Engineer: The target is a bacterial MarR family transcriptional regulator, with this sequence: MTNDEIPEDVKRLISDRIDSVAQLEAIVLLHASPEQEWRLETVASRLYVSPRDATELLAILRQRGLLVASGDTEVVYRYGPSSDELARTVDRLVETYKQRLIPITKLIHSKPSRNVQRFADAFIMRRDG

The starting binder is a nanobody, numbered sequentially along its chain: QVQLQESGGGLVQPGGSLRLSCSASGSGSRFGNMGWYRQALGKQRELVANINGTEVTYYIDSVKGRFTISRDNAKNMVYLQMNSLKPEDTAVYFCNAQRYRGVTSGEADEYWGQGTQVTVSS

This is the structural model for those sequences.
Amino acid sequence: MTNDEIPEDVKRLISDRIDSVAQLEAIVLLHASPEQEWRLETVASRLYVSPRDATELLAILRQRGLLVASGDTEVVYRYGPSSDELARTVDRLVETYKQRLIPITKLIHSKPSRNVQRFADAFIMRRDG
Amino acid sequence: QVQLQESGGGLVQPGGSLRLSCSASGSGSRFGNMGWYRQALGKQRELVANINGTEVTYYIDSVKGRFTISRDNAKNMVYLQMNSLKPEDTAVYFCNAQRYRGVTSGEADEYWGQGTQVTVSS
Repeated sequence: MTNDEIPEDVKRLISDRIDSVAQLEAIVLLHASPEQEWRLETVASRLYVSPRDATELLAILRQRGLLVASGDTEVVYRYGPSSDELARTVDRLVETYKQRLIPITKLIHSKPSRNVQRFADAFIMRRDG
Repeated sequence: QVQLQESGGGLVQPGGSLRLSCSASGSGSRFGNMGWYRQALGKQRELVANINGTEVTYYIDSVKGRFTISRDNAKNMVYLQMNSLKPEDTAVYFCNAQRYRGVTSGEADEYWGQGTQVTVSS
């Protein structure tokens, strides 16, 4: 029940690569079974999002180096951070999320869209929360 | 307009069990995170248990092994089975649910129930 901080590298990972709780939950899902290959529709069902939304979030996470895709006719996805350093930071993100769920989700909820955030940053100097 | 309604609270002796239920009604949207919080008299509201859209569960240490959270997505229900209850579990228990506004936005709607009293006393 302490006022524990979210680790700084986890905050930076969220700021740089995680725009929504749905993206975070996708990372947590795949991280839990790193060797498992997932079809799009299975991810959509597990996250309670539409297939179109699942397509979008998986593409973003792949572009950001957090998962890999393989196959061409039947594309499958699996956990695959692009570097060992990113992998360690994601491990800490997942652990922090499970221990401090509310602070993590509040941090994500406070992010404006990237366009809005860039605009807000240009006009307002604020400390990182 | 989403409404969360808790039920299942009451007075129970130490060692007893209760099952809390929370139904979500209103605009029919799916929820991502759902959970239970509690607030004892004179204390801050604290998370008790959470279950996300992929059914990953979280519990605070003081309830691990005694409480079980589960959800029924077809009925938009979340449950908290509370076993081996202790006097320190006495609190008002609140249902919480979050509905995300998309997969590329951090914005979410958060909803709270009005609470149900759980009292554990000898």

Analyst: All structures and binding effects here come from computation, not measurement.

Engineer: What does G53D do? The binder's G53, in CDR2, only grazes the target's E25, R46 and Y48.

Analyst: Predicted binding is much weaker than for the starting design, and the complex cannot be modelled reliably. A negative charge beside the target's E25 is a plausible cause.

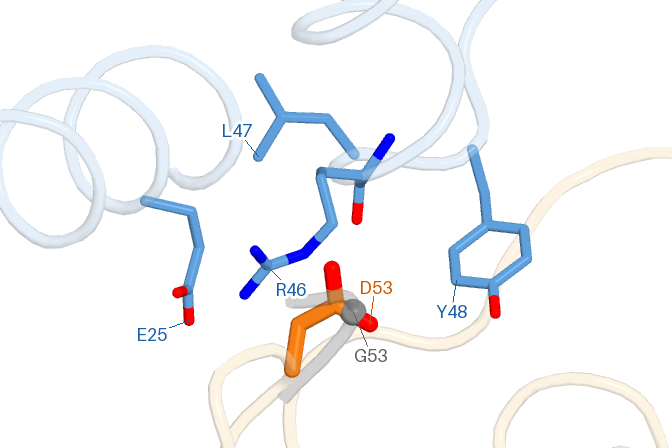
G53D near the target's E25, R46, L47 and Y48, with the old side chain gray, the new one orange and target residues blue. In every panel, a dashed line is a polar contact in that particular model; the text goes by what most predictions agree on, which may be fewer bonds.

Engineer: What about G53K together with G106D? In CDR3, G106 makes backbone hydrogen bonds to the target's D19 and H109.

Analyst: The pair ranks worse, with no dependable binding pose. Aspartate might repel the target's D19, but either substitution could be responsible.

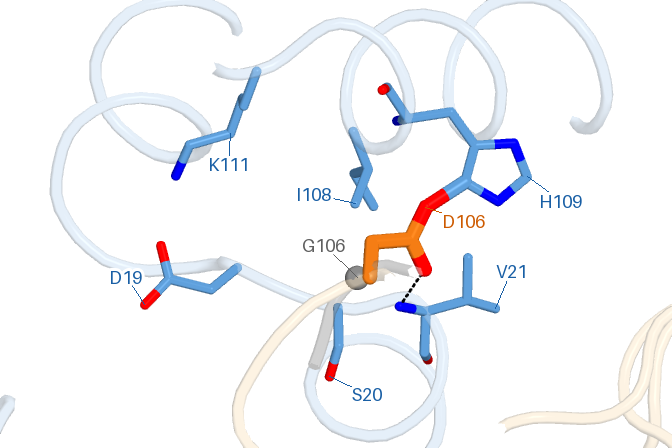
G106D with the target's D19, I108, H109 and K111.

Engineer: And G106E alone, at that same contact with the target's D19 and H109?

Analyst: It is expected to be a much weaker binder, and its placement is uncertain. A long, acidic side chain may be hard to accommodate where the backbone runs so close to the target's D19.

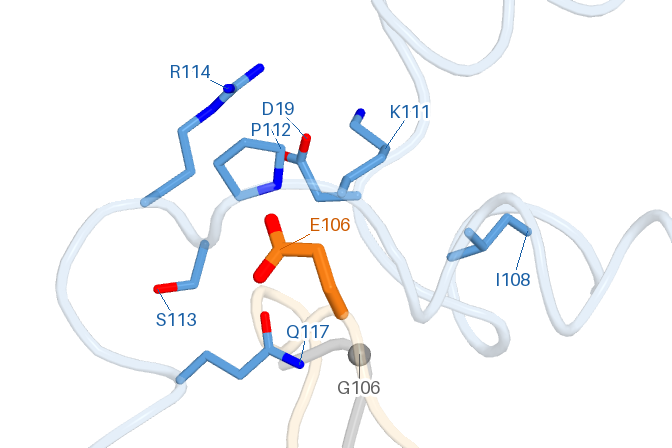
G106E with the target's D19, I108 and K111.

Engineer: V103 in CDR3 packs against the target's A22, D53, E56 and L57, and its backbone hydrogen-bonds to S20 and Q23. How does V103F fare?

Analyst: It is predicted to be deleterious. No trustworthy pose emerges, so I can only infer that the ring is too bulky for the space valine fills.

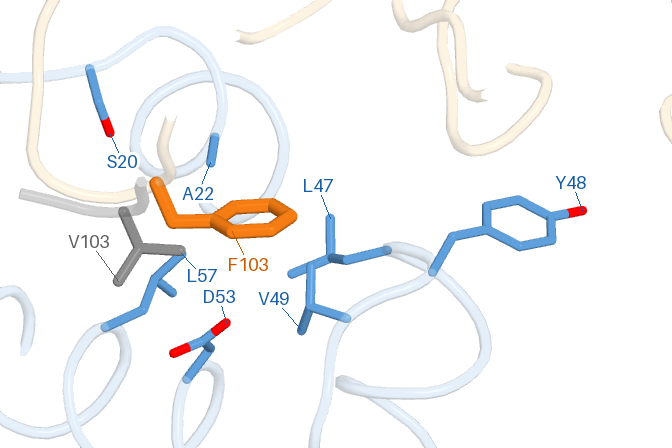
V103F among the target's A22, V49, D53 and L57.

Engineer: Does V103D suit that spot between the target's A22, D53, E56 and L57?

Analyst: Predicted binding is weaker, again without a reliable pose. Aspartate would bring negative charge toward the target's D53 and E56 while giving up nonpolar packing. Both results suggest a preference for something compact and hydrophobic.

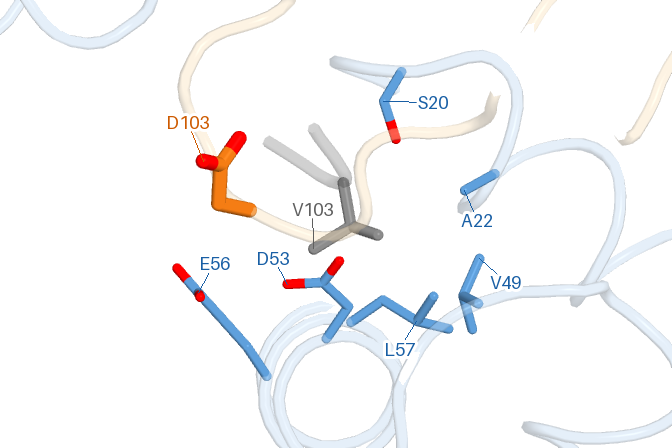
V103D among the target's A22, D53, E56 and L57.

Engineer: Back to the glycine brushing the target's E25, R46 and Y48. What happens with G53I?

Analyst: This variant ranks better and becomes the current lead. Isoleucine rests against the target's E25, L47 and Y48, probably filling space that glycine leaves empty without adding charge. That seems to outweigh a lost hydrogen bond from the binder's framework N73 to the target's Y48.

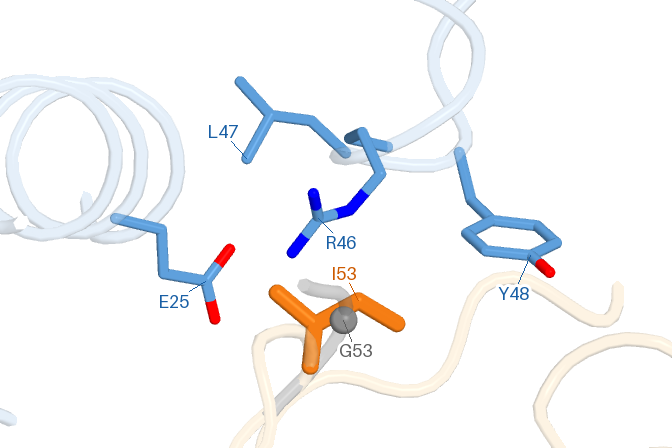
G53I beside the target's E25, L47 and Y48.

Engineer: With I53 lying against the target's E25, L47 and Y48, how does I53L compare?

Analyst: It is expected to be a weaker binder than the current lead. Leucine keeps the target's E25 and L47 but loses Y48. The two side chains are the same size, so isoleucine's branch nearer the backbone probably gives the closer fit.

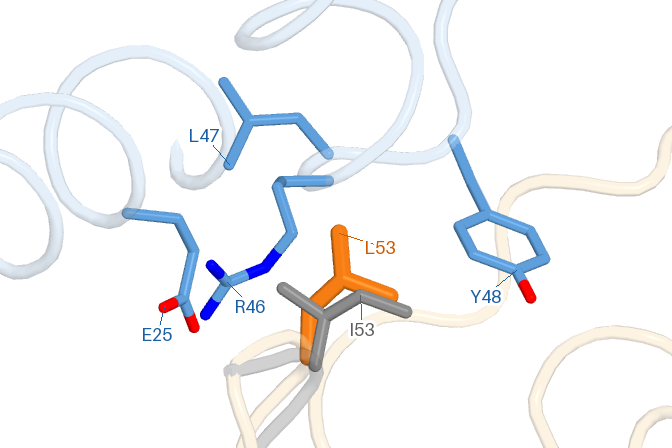
I53L beside the target's E25, L47 and Y48.

Engineer: Q98 in CDR3 makes only glancing contact with the target's T105 and H109. What does Q98S change?

Analyst: The substitution is predicted to be neutral, so the current lead keeps Q98. Serine has no persistent contact with the target, which suggests that glutamine contributes little there.

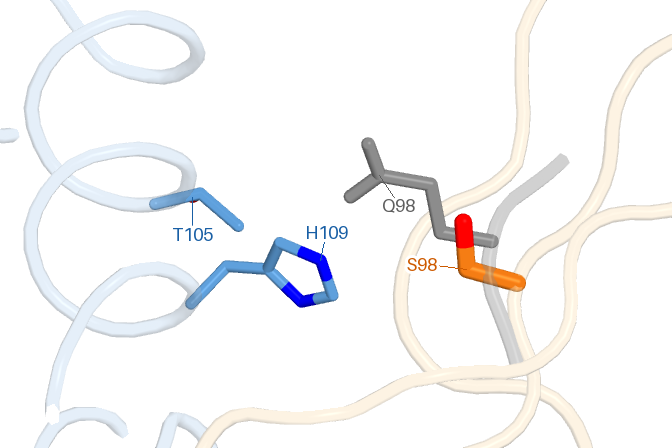
Q98S near the target's T105 and H109.

Engineer: Now take Y58E with G106N. Y58 in CDR2 leans on the target's Q99, and G106 has its backbone bonds to the target's D19 and H109.

Analyst: Together they are predicted to be beneficial, and both join I53 in the current lead. E58 lies against the target's R100, L101 and I102, hydrogen-bonding to the backbone of L101 and I102. N106 keeps the backbone bond with the target's D19, hydrogen-bonds to the backbone of I108, H109 and K111, and packs against I108 and H109. The binder's Y100 also gains packing and a hydrogen bond with the target's E25.

Both new side chains seem to satisfy exposed backbone groups, but the credit cannot be divided between them.

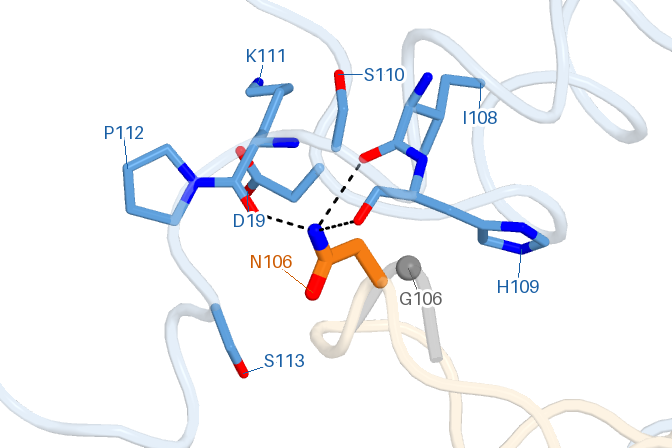
G106N with the target's D19, I108, H109 and K111.

Engineer: In the current lead, R30 of CDR1 rests on the target's Y48 and V49. Is R30K any different?

Analyst: Yes, it ranks worse. Lysine holds on to the target's Y48 but not V49, and the binder's Y100 loses its contact with the target's E25. The charge is unchanged, so arginine's reach and flat guanidinium group may be what matter.

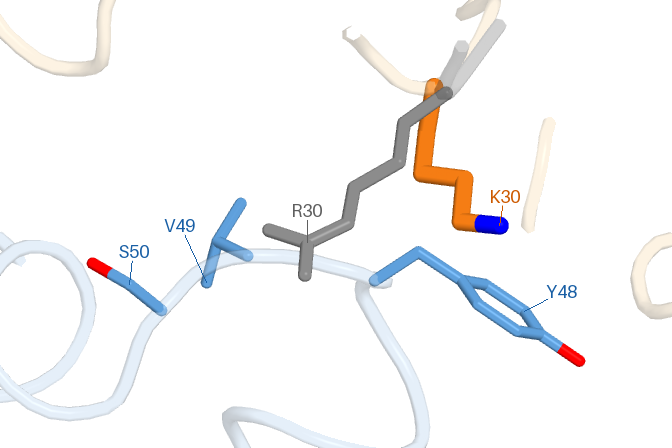
R30K near the target's Y48 and V49.

Engineer: What about S105I? This CDR3 serine hydrogen-bonds to the target's N115.

Analyst: Predicted binding weakens. Isoleucine only skims the target's D19, S20, R114 and N115, apparently giving up a hydrogen bond for little packing in polar surroundings. A new contact between the binder's T104 and the target's I60 does not make up for it.

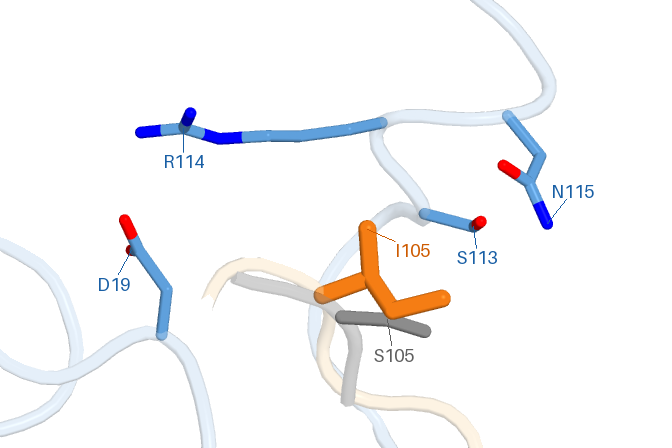
S105I near the target's D19, R114 and N115.

Engineer: Suppose E58D and N106L go in together. E58 bonds to the target's backbone at L101 and I102, and N106 does so at I108, H109 and K111.

Analyst: That variant ranks far worse and has no credible pose. Aspartate may be too short to reach, and leucine's side chain cannot form hydrogen bonds. Either or both could explain the drop.

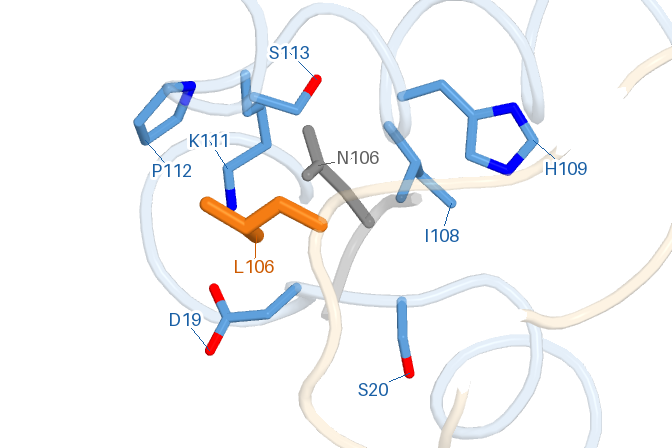
N106L with the target's D19, I108, H109 and K111.

Engineer: I53 now packs against the target's E25 and Y48. How does I53F do?

Analyst: It is predicted to be strongly deleterious. The ring touches the target's L47 and Y48 but leaves E25. Elsewhere, the binder's Y100 loses the target's E25, and the binder's V56 loses the target's L101. The extra bulk probably shifts the nanobody, so hydrophobicity alone seems insufficient here.

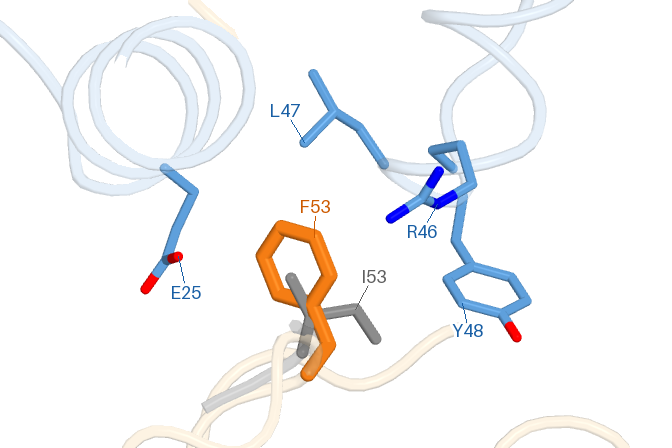
I53F beside the target's E25, L47 and Y48.

Engineer: And N106E, replacing the asparagine that bonds to the target's backbone at I108, H109 and K111?

Analyst: We expect a weaker binder. Glutamate keeps the backbone bond with the target's D19, packs against S20, V21, I108 and H109, and hydrogen-bonds to the backbone of V21. The binder's T104 also reaches the target's I60. However, asparagine's bonds are gone, probably because a carboxylate cannot donate to backbone carbonyls as an amide can. Glutamate now trails both glycine and asparagine at this position.

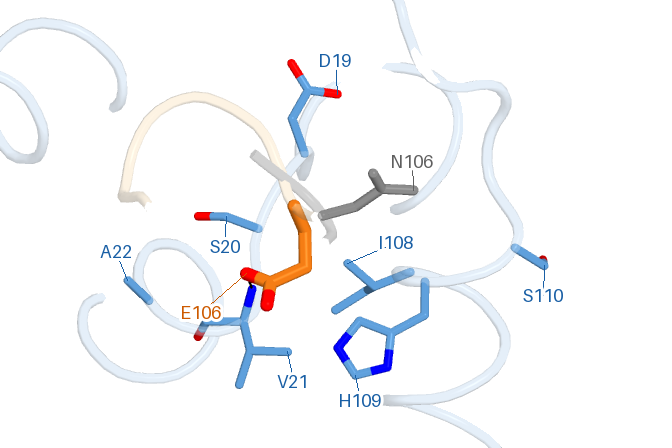
N106E with the target's D19, V21, I108 and H109.

Engineer: What about G102E with N106T? G102 in CDR3 scarcely meets the target's A22, while N106 has those bonds to the target's I108, H109 and K111.

Analyst: Predicted binding is far weaker. E102 hydrogen-bonds to the target's N115. T106 still bonds to the target's D19, H109 and K111 but loses I108, and the binder's Y100 trades packing on the target's E25 for A22. Losing glycine's flexibility or asparagine's amide could matter, but these contacts do not explain so large a drop.

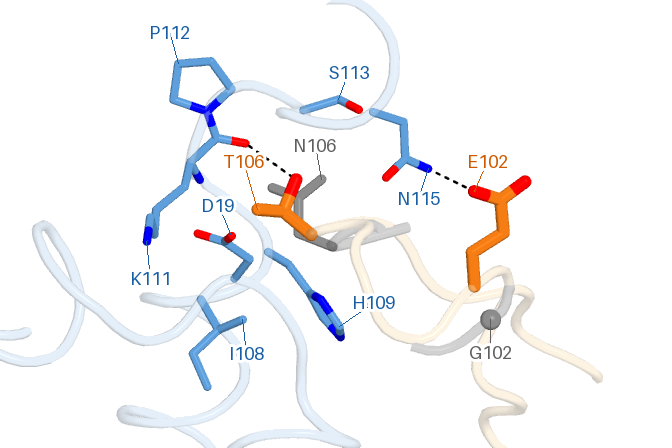
N106T and G102E with the target's D19, I108, H109, K111 and N115.

Engineer: T104 in CDR3 packs against the target's E56. What does T104F do?

Analyst: It ranks far better, and F104 is carried into the current lead. The ring spreads across the target's D53, E56, L57 and I60, probably covering nonpolar helix surface that threonine leaves largely exposed.

Other contacts shift too. The binder's N33, T54 and V103 gain packing on the target's I102, L29 and V49, respectively, while the binder's R30, L47 and V56 lose it on the target's Y48, I102 and K98.

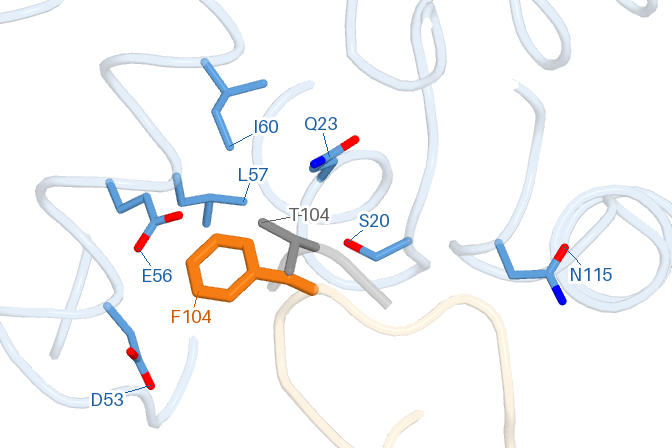
T104F with the target's D53, E56, L57 and I60.

Engineer: G32 in CDR1 sits at the fringe of the target's E25. How does G32R turn out?

Analyst: It is predicted to be deleterious. R32 forms a salt bridge with the target's E25 and a hydrogen bond to the backbone of L47, but the binder's R30 makes those very interactions in the current lead. R30 now loses them, along with packing on the target's V49. The new arginine seems simply to displace the old one, and some added packing elsewhere does not compensate.

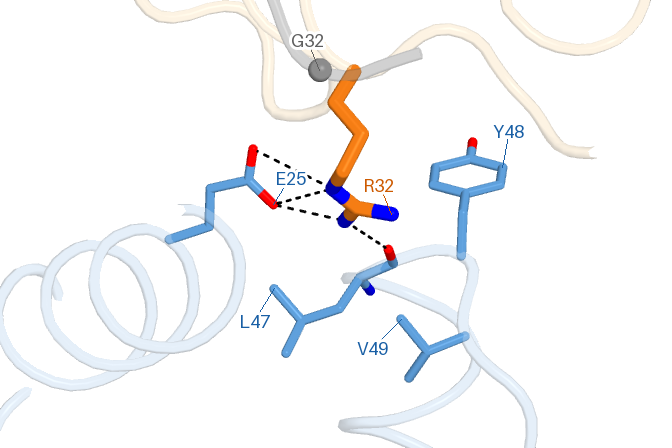
G32R near the target's E25, L47 and V49.

Engineer: How about N33L with S105T? N33 in CDR1 packs on the target's I102 and hydrogen-bonds to its T105. The binder's S105 now only brushes the target's D19 and S20.

Analyst: The pair is expected to be a much weaker binder. L33 moves to the target's L101, without the hydrogen bond, and the new threonine rests on the target's R114. Despite some packing gained elsewhere, the binder's R30 loses its bonds to the target's E25 and L47, and F104 loses the target's D53. Removing the N33 amide may unsettle the interface, though neither substitution is isolated.

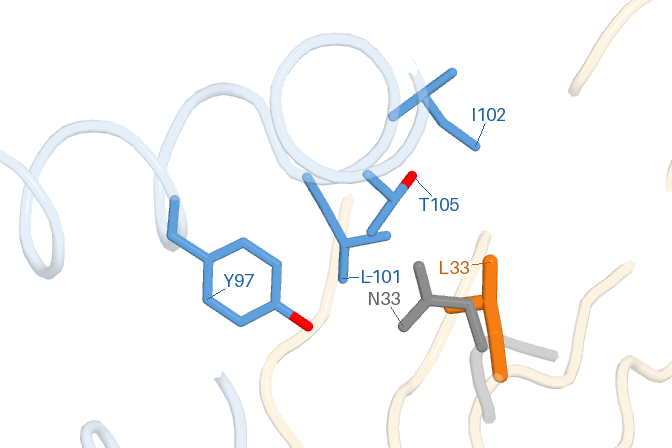
N33L near the target's L101, I102 and T105.

Engineer: Which design is best overall?

Analyst: The one with G53I, Y58E, T104F and G106N. It ranks far better than the start, with a confidently predicted interface. Its sequence is: QVQLQESGGGLVQPGGSLRLSCSASGSGSRFGNMGWYRQALGKQRELVANINITEVTEYIDSVKGRFTISRDNAKNMVYLQMNSLKPEDTAVYFCNAQRYRGVFSNEADEYWGQGTQVTVSS

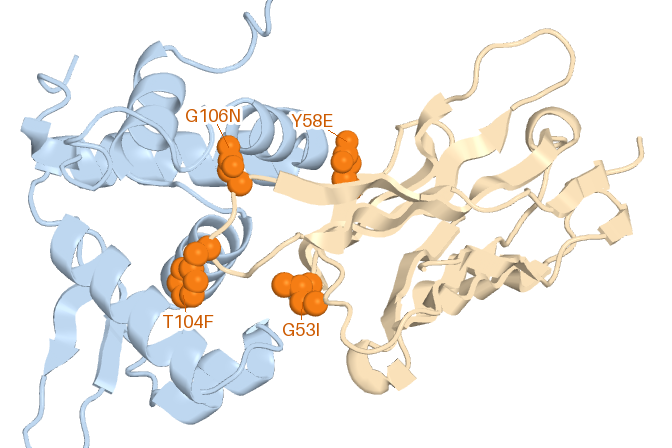
The whole final complex, with the target pale blue, the binder pale orange and side chains that differ from the start as orange spheres.

Engineer: So what does this target want from a binder?

Analyst: The predictions favor nonpolar side chains sized to each site. That means an aromatic ring at binder position 104 over the target's D53, E56, L57 and I60, a compact valine at 103, and isoleucine at 53 against the target's E25, L47 and Y48.

They also favor polar groups that reach the target's backbone: E58 at L101, and N106 at I108 and K111, although those improve the ranking as a pair. The binder's R30 pairs with the target's E25, its N33 bonds to the target's T105, and its Y100 rests on the target's V21 and H109. Glutamine at binder position 98 appears dispensable.

On the binder, the predictions argue against acidic residues at 53, 103 or 106, phenylalanine at 53 or 103, leucine in place of I53, lysine at 30, isoleucine at 105, and an arginine at 32 that competes with R30.